The target is an M48 family metallopeptidase from Streptomycetaceae, possibly a single domain of it.

Target sequence: MALAGGRLRLRRDRGSSAAGELVAWYAERGRQWLPRRVGPWAERLASPPVDLVVRPLGYRWGSCSDRGALNIHWAVMQLPAALVDYVLVHELAHLREPNHSPAFWRLVGRVLPDYESRRARLDEWGARVWLPGEAGSADGAAGG

Starting nanobody, numbered sequentially along the chain: EVQLVESGGGLVQAGGSLRLSCVASGIDELTLLMAWYRQPPGNERDWVATIFGDITFYADSVKGRFTVSRDNAKNTLYLQMNSLEPEDTATYYCWDQVLGIWGQGTLVTVSS

Here is the predicted structure of the unmutated complex.
């Protein structure tokens, strides 16, 4: 889906293909932008991933596979860049520290000294991003 | 209070240049999907440019003359306007697509 009229049209979909097209649009831009963003972080962490995959990821912003691929939720493309960077660094750190141990957080903090602030902000953003939902449920009562 | 604040507008002669800025006030940070719009006197608000991460899109009327960019360290969106024409006279607005908020606008007047 192209950016029609210079404005991305966001409205409540009732499960139509329009929502799927918008998701595909976010995902495609993510596949274009995120690899360039992750490279410098991977170098600083000495933590090269095997691959970066942009896809739906349920309630998670990202994950790190057993093979060393990063999975990144397409919805990160709705975030400020600093929060995207936190997601990328978080998942890259899992290539070296699989658990959220003190060693994991020392690794994250080495490259992002303000990671606690970014994590707190990211927690707030879960309610702000658009995700496709079931049209016509409680949303049918919202006038606006 | 959450606002986007534009600056850099003013009076300029045709052929001149201006750089507009947009900063967030009272919010965490500009999101990846930002745009510039303009409203000529007595007309509707028209799309000018969009930036998504570092990927840019332009209205045909401004391609080659205007450049949208961002500085994430300064949390600032820019619009560099070159080779200005009287038809570029408008109030210019930045817009954060994800948050659905507009700036207050900054007036650009291009004299012939």
């Amino acid at each position: 889906m192209a950016l029609a009229g210079g404005r991305l049209r966001l409205r409540r979909d009732r499960g139509s293909s329009a929502a799927g097209e918008l998701v595909a649009w976010y995902a495609e831009r993510g596949r274009q932008w995120l690899p360039r963003r992750v490279g410098p972080w991977a170098e600083r962490l000495a933590s090269p991933p095997v691959d970066l995959v942009v896809r739906p990821l349920g309630y998670r912003w990202g994950s790190c596979s057993d093979r060393g691929a990063l999975n990144i939720h397409w919805a990160v493309m709705q975030l400020p860049a600093a929060l995207v960077d936190y997601v990328l660094v978080h998942e890259l750190a899992h290539l070296r520290e699989p658990n959220h141990s003190p060693a994991f957080w020392r690794l994250v903090g080495r490259v992002l000294p303000d990671y606690e602030s970014r994590r707190a902000r990211l927690d707030e953003w879960g309610a702000r991003v658009w995700l496709p939902g079931e049209a016509g449920s409680a949303d049918g009562a919202a006038g606006g | 209070e959450v606002q986007l604040v534009e600056s850099g507008g003013g009076l300029v002669q045709a052929g001149g240049s201006l750089r507009l800025s947009c900063v967030a006030s009272g919010i965490d940070e500009l999101t990846l999907l930002m745009a510039w719009y303009r409203q000529p006197p007595g007309n509707e608000r028209d799309w000018v440019a969009t930036i998504f991460g570092d990927i840019t899109f332009y209205a045909d009327s401004v391609k080659g003359r205007f450049t949208v960019s961002r500085d994430n360290a300064k949390n600032t969106l820019y619009l560099q306007m070159n080779s200005l024409e009287p038809e570029d006279t408008a109030t210019y607005y930045c817009w954060d697509q994800v948050l659905g908020i507009w700036g207050q606008g900054t007036l650009v007047t291009v004299s012939s």

All structures and binding effects described here were computed, and none were measured.

## Candidate 1: D28H and F52M

The nanobody's D28, in CDR1, only grazed the target's R121, W125 and R128, while F52, in CDR2, lay against target W25, Y26, R29 and M77. Together, the substitutions were predicted to weaken binding greatly. No reliable pose emerged, and neither could be blamed alone.

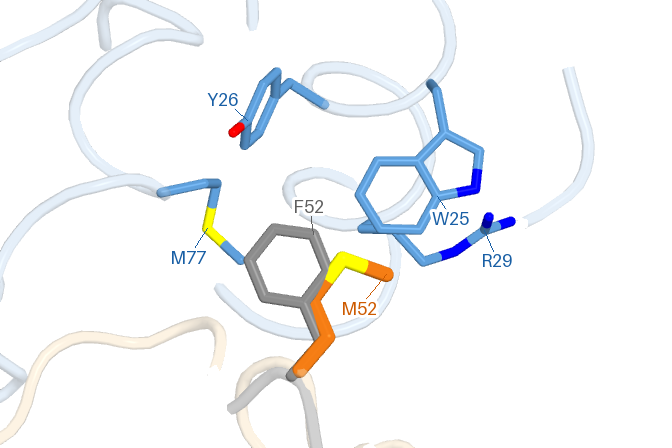
F52M laid onto the earlier pose beside target W25, Y26, R29 and M77, with the old side chain gray, the new one orange and target residues blue. In every panel, a dashed line is a polar contact in that particular model; the discussion ignores those that don't recur across predictions.

## Candidate 2: E29D and L30N

In CDR1, E29 touched target P80 and formed a salt bridge with R121, while L30 brushed P80. Predicted binding weakened sharply, and the complex could not be modelled confidently. The shorter aspartate may have fallen short of the arginine, though L30N could also have contributed.

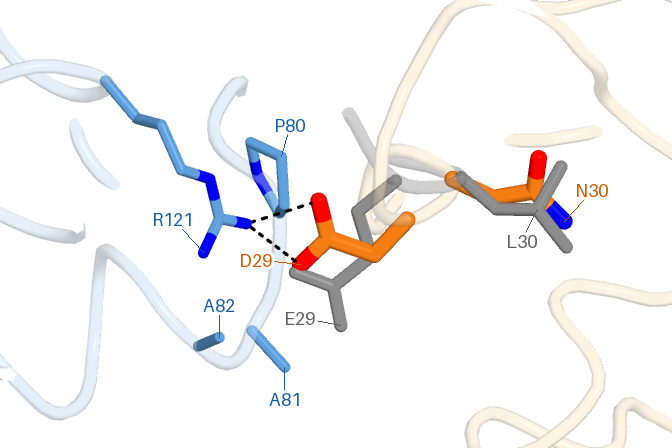
E29D and L30N near target P80, A81, A82 and R121.

## Candidate 3: Q97P

Q97, in CDR3, rested on target L8 and hydrogen-bonded to its backbone. Proline was predicted to strengthen binding and joined the baseline. It hardly reached L8. The binder's L33 took over contact with target Y26 from F52, and CDR2 lost some other packing. These contacts did not explain the gain, but proline may have stiffened CDR3 in a useful shape.

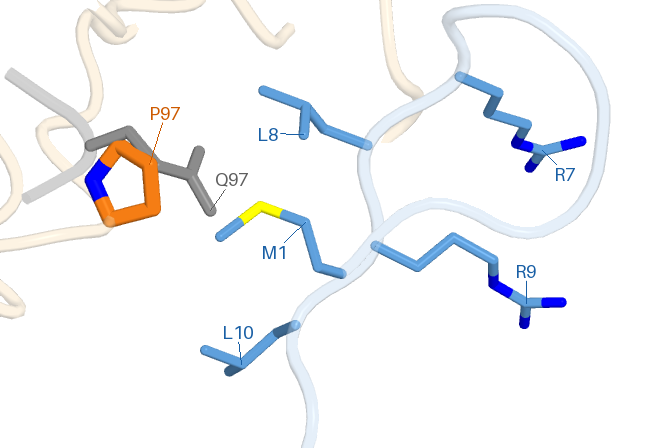
Q97P near target R7, L8, R9 and L10.

## Candidate 4: F52T and F57D

In the baseline, both CDR2 phenylalanines touched target R29, and F52 also met W25, W33 and M77. The pair of substitutions was predicted to strengthen binding, so both were kept. T52 retained only W25 and R29, while D57 formed a salt bridge with R29 and the binder's I55 regained contact with it. The new charge pair plausibly helped, although neither substitution was tried alone.

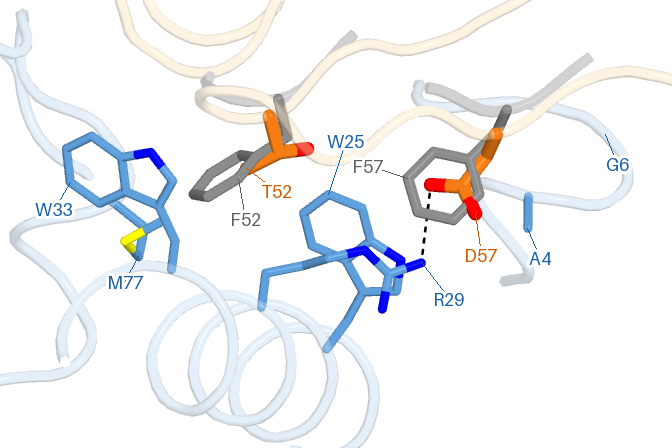
F52T and F57D with target W25, R29, W33 and M77.

## Candidate 5: Y58F

Y58, in CDR2, had no lasting contact with the target. Removing its hydroxyl left predicted binding essentially unchanged, and the baseline stood. F58 also stayed clear of the target, which probably explained the indifference, even though the binder's T50 gained a hydrogen bond to the backbone of target G5.

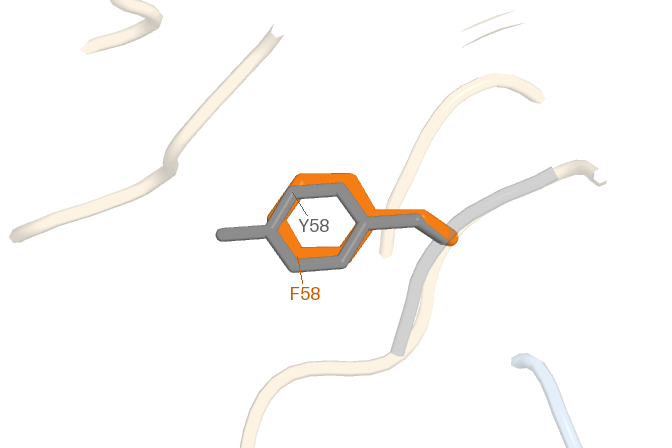
Y58F, with no target residue close enough to draw.

## Candidate 6: L32S and D57K

L32, in CDR1, nestled against target W33, M77 and A81 and shared a backbone hydrogen bond with L79. D57 paired with target R29. This candidate was predicted to weaken binding severely, and it had no dependable pose. Either substitution could have been responsible, since serine removed hydrophobic bulk and lysine put a positive charge beside an arginine.

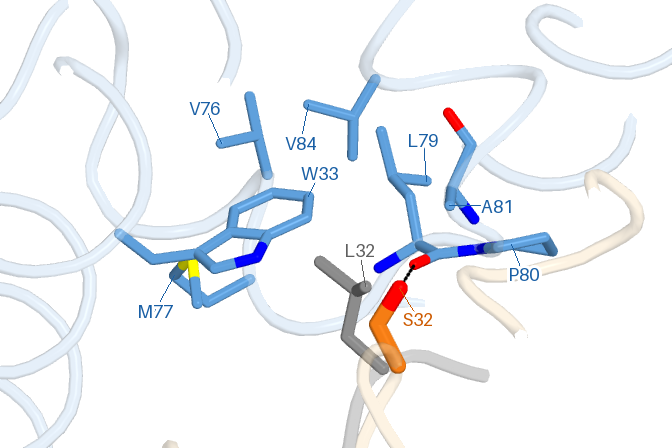
L32S among target W33, M77, L79 and A81.

## Candidate 7: P97F

By this stage, P97 in CDR3 leaned on target L8. Phenylalanine was predicted to weaken binding, and proline stayed. The ring met target W25 and the pose shifted. Despite new contacts elsewhere, the binder's T31 lost target W125, and L32 lost its backbone bond to L79. The bulky ring apparently pulled CDR1 out of position.

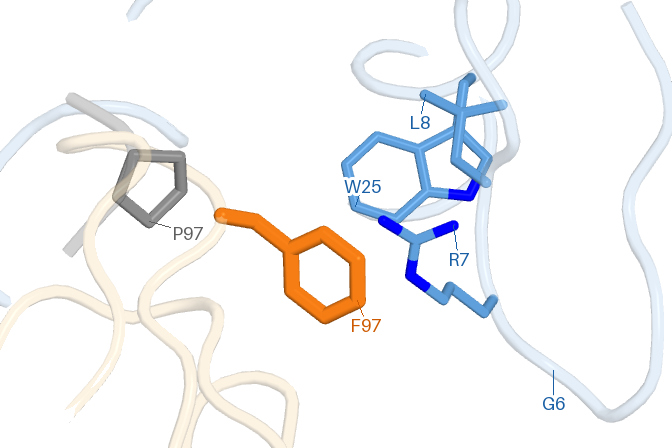
P97F near target L8 and W25.

## Candidate 8: L32P and L33H

These CDR1 leucines covered neighboring patches of the target: W33, M77 and A81 for L32, and L8, W25 and Y26 for L33. Replacing both was predicted to weaken binding drastically, with no credible pose. Proline lacks a backbone NH and might have disrupted the bond to target L79, while histidine may have been too polar for its patch.

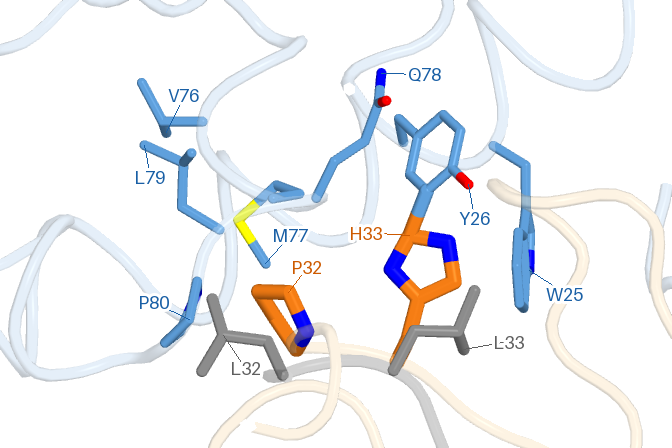
L32P and L33H near target W25, Y26, M77 and L79.

## Candidate 9: T52L

T52, in CDR2, sat against target W25 and R29. Leucine was predicted to strengthen binding and was carried forward. It kept both contacts and also reached M77, suggesting that the longer, nonpolar side chain filled space that threonine had left open.

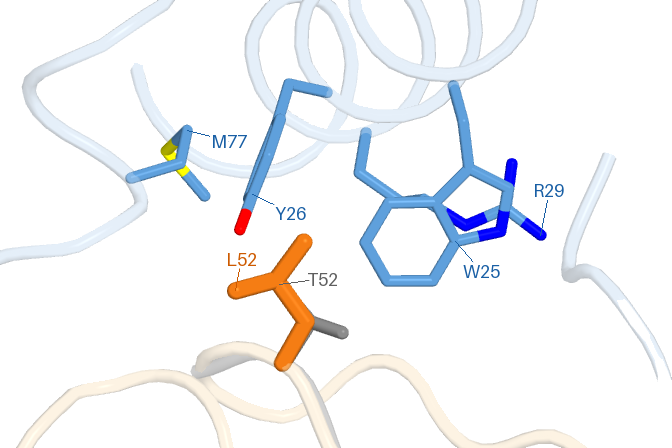
T52L with target W25, Y26, R29 and M77.

## Candidate 10: D54M

D54, in CDR2, formed a salt bridge with target R36. With methionine there, predicted binding weakened dramatically. M54 merely skimmed target W33, evidently a poor exchange for the charge pair.

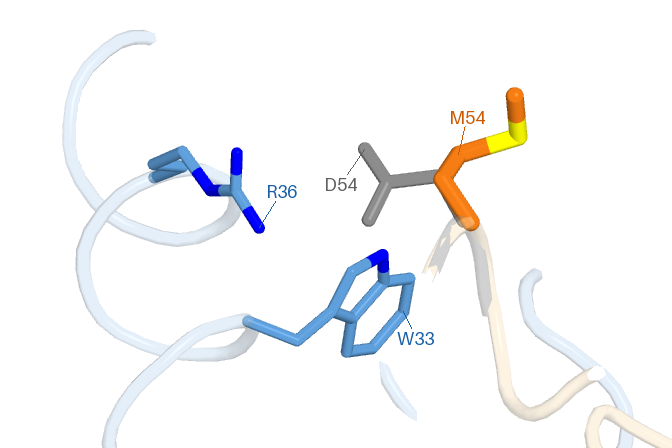
D54M beside target W33 and R36.

## Candidate 11: G53T and D54G

The binder's G53 lightly touched target W33, next to the bridge between D54 and target R36. A large weakening of binding was predicted. T53 settled against W33, but G54 made no stable contact, and the binder's D28 lost its packing on target R121. Losing the bridge again was the likeliest cause, though moving a glycine could also have distorted the loop.

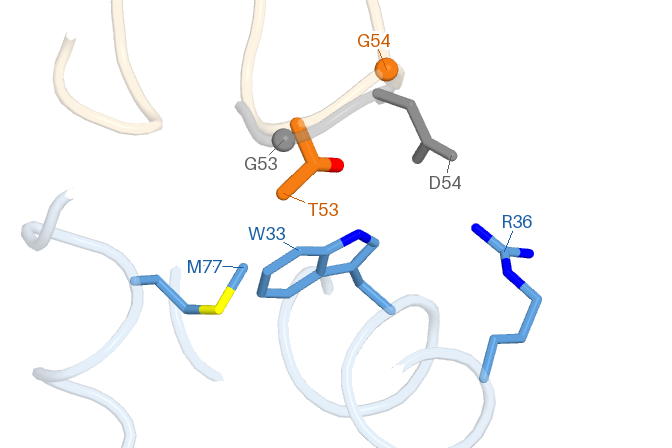
G53T and D54G near target W33, R36 and M77.

## Candidate 12: L52R and I55S

In CDR2, L52 contacted target W25, R29 and M77, and I55 lay along R29 and Q32. The combination was predicted to weaken binding heavily and gave no trustworthy pose. Arginine may have been repelled by target R29, and serine offered less packing surface, but their effects could not be separated.

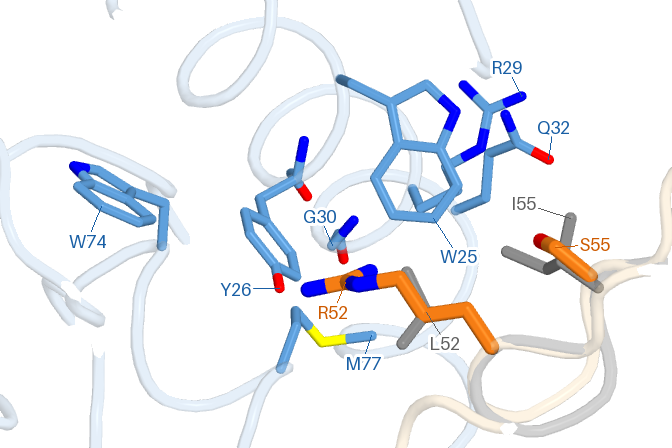
L52R and I55S laid onto the earlier pose near target W25, R29, Q32 and M77.

## Candidate 13: D54N

The baseline's D54 was still paired with target R36. Asparagine, similar in shape but neutral, was predicted to weaken binding and was not kept. N54 hydrogen-bonded to R36, which may explain why it cost less than methionine. The comparison suggested that the negative charge itself mattered.

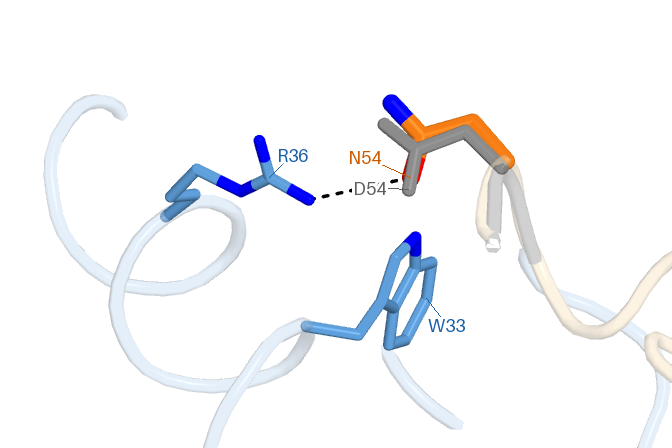
D54N beside target W33 and R36.

## Candidate 14: I55N

I55, in CDR2, rested on target R29 and Q32. Predicted binding weakened with asparagine, so isoleucine remained. N55 touched and hydrogen-bonded to R29 but let go of Q32, and the binder's T50 lost target W25. Nonpolar packing along these long side chains seemed worth more than an added hydrogen bond.

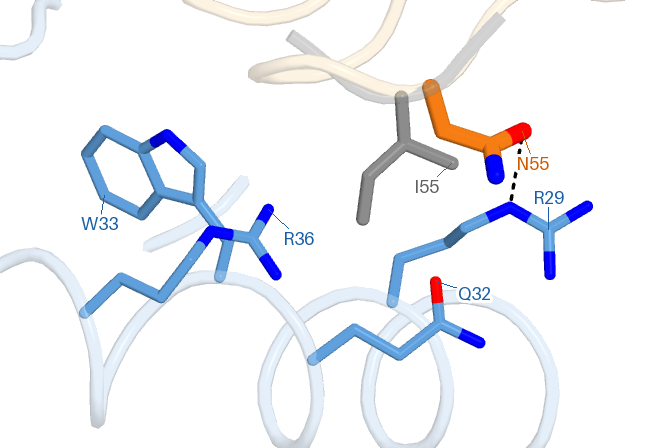
I55N near target R29, Q32, W33 and R36.

## Candidate 15: T31S and L52F

T31, in CDR1, touched target W125, while L52 sat against target W25, R29 and M77. These substitutions were predicted to weaken binding greatly, leaving no convincing pose. Earlier designs had accommodated F52, so suspicion fell partly on the lost methyl group of T31, although the ring might have fitted less well alongside D57.

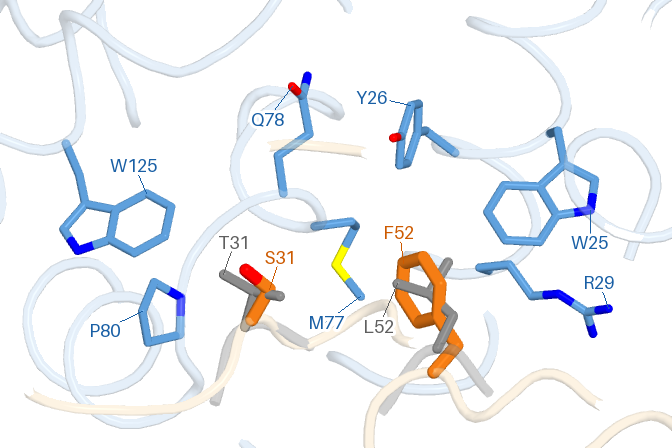
T31S and L52F near target W25, R29, M77 and W125.

## What the target favored

The best design was candidate 9, carrying F52L, F57D and Q97P. It had a confidently modelled interface and was predicted to bind far more strongly than the starting nanobody.

Final sequence: EVQLVESGGGLVQAGGSLRLSCVASGIDELTLLMAWYRQPPGNERDWVATILGDITDYADSVKGRFTVSRDNAKNTLYLQMNSLEPEDTATYYCWDPVLGIWGQGTLVTVSS

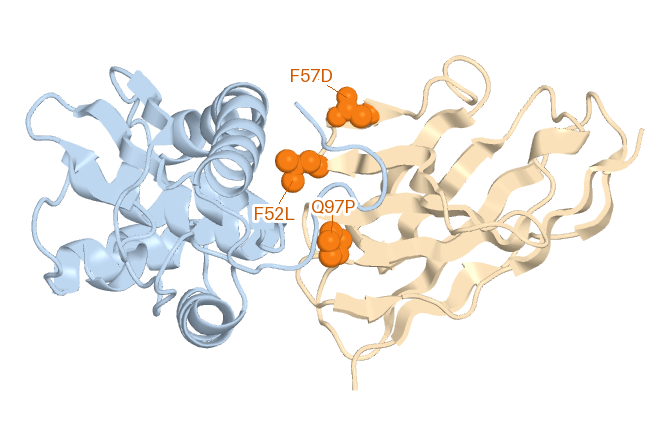
The final complex, with the target pale blue, the binder pale orange and the side chains that differ from the start as orange spheres.

The predictions favored a nonpolar center bordered by acidic residues. The binder's L32, L33 and L52 covered target W25, Y26, W33, M77 and A81, with I55 along R29 and Q32. Its I27, T31 and L99 gathered around target W125. At the edges, the binder's D28, D54 and D57 paired with target R121, R36 and R29, respectively.

Single substitutions gave the clearest support, favoring aspartate at binder position 54, leucine over threonine at 52, isoleucine over asparagine at 55 and proline at 97. The predictions argued against neutralizing D54 or placing a bulky ring at 97. Less certainly, because the evidence came from paired substitutions, they also disfavored disturbing CDR1 or bringing positive charge near target R29.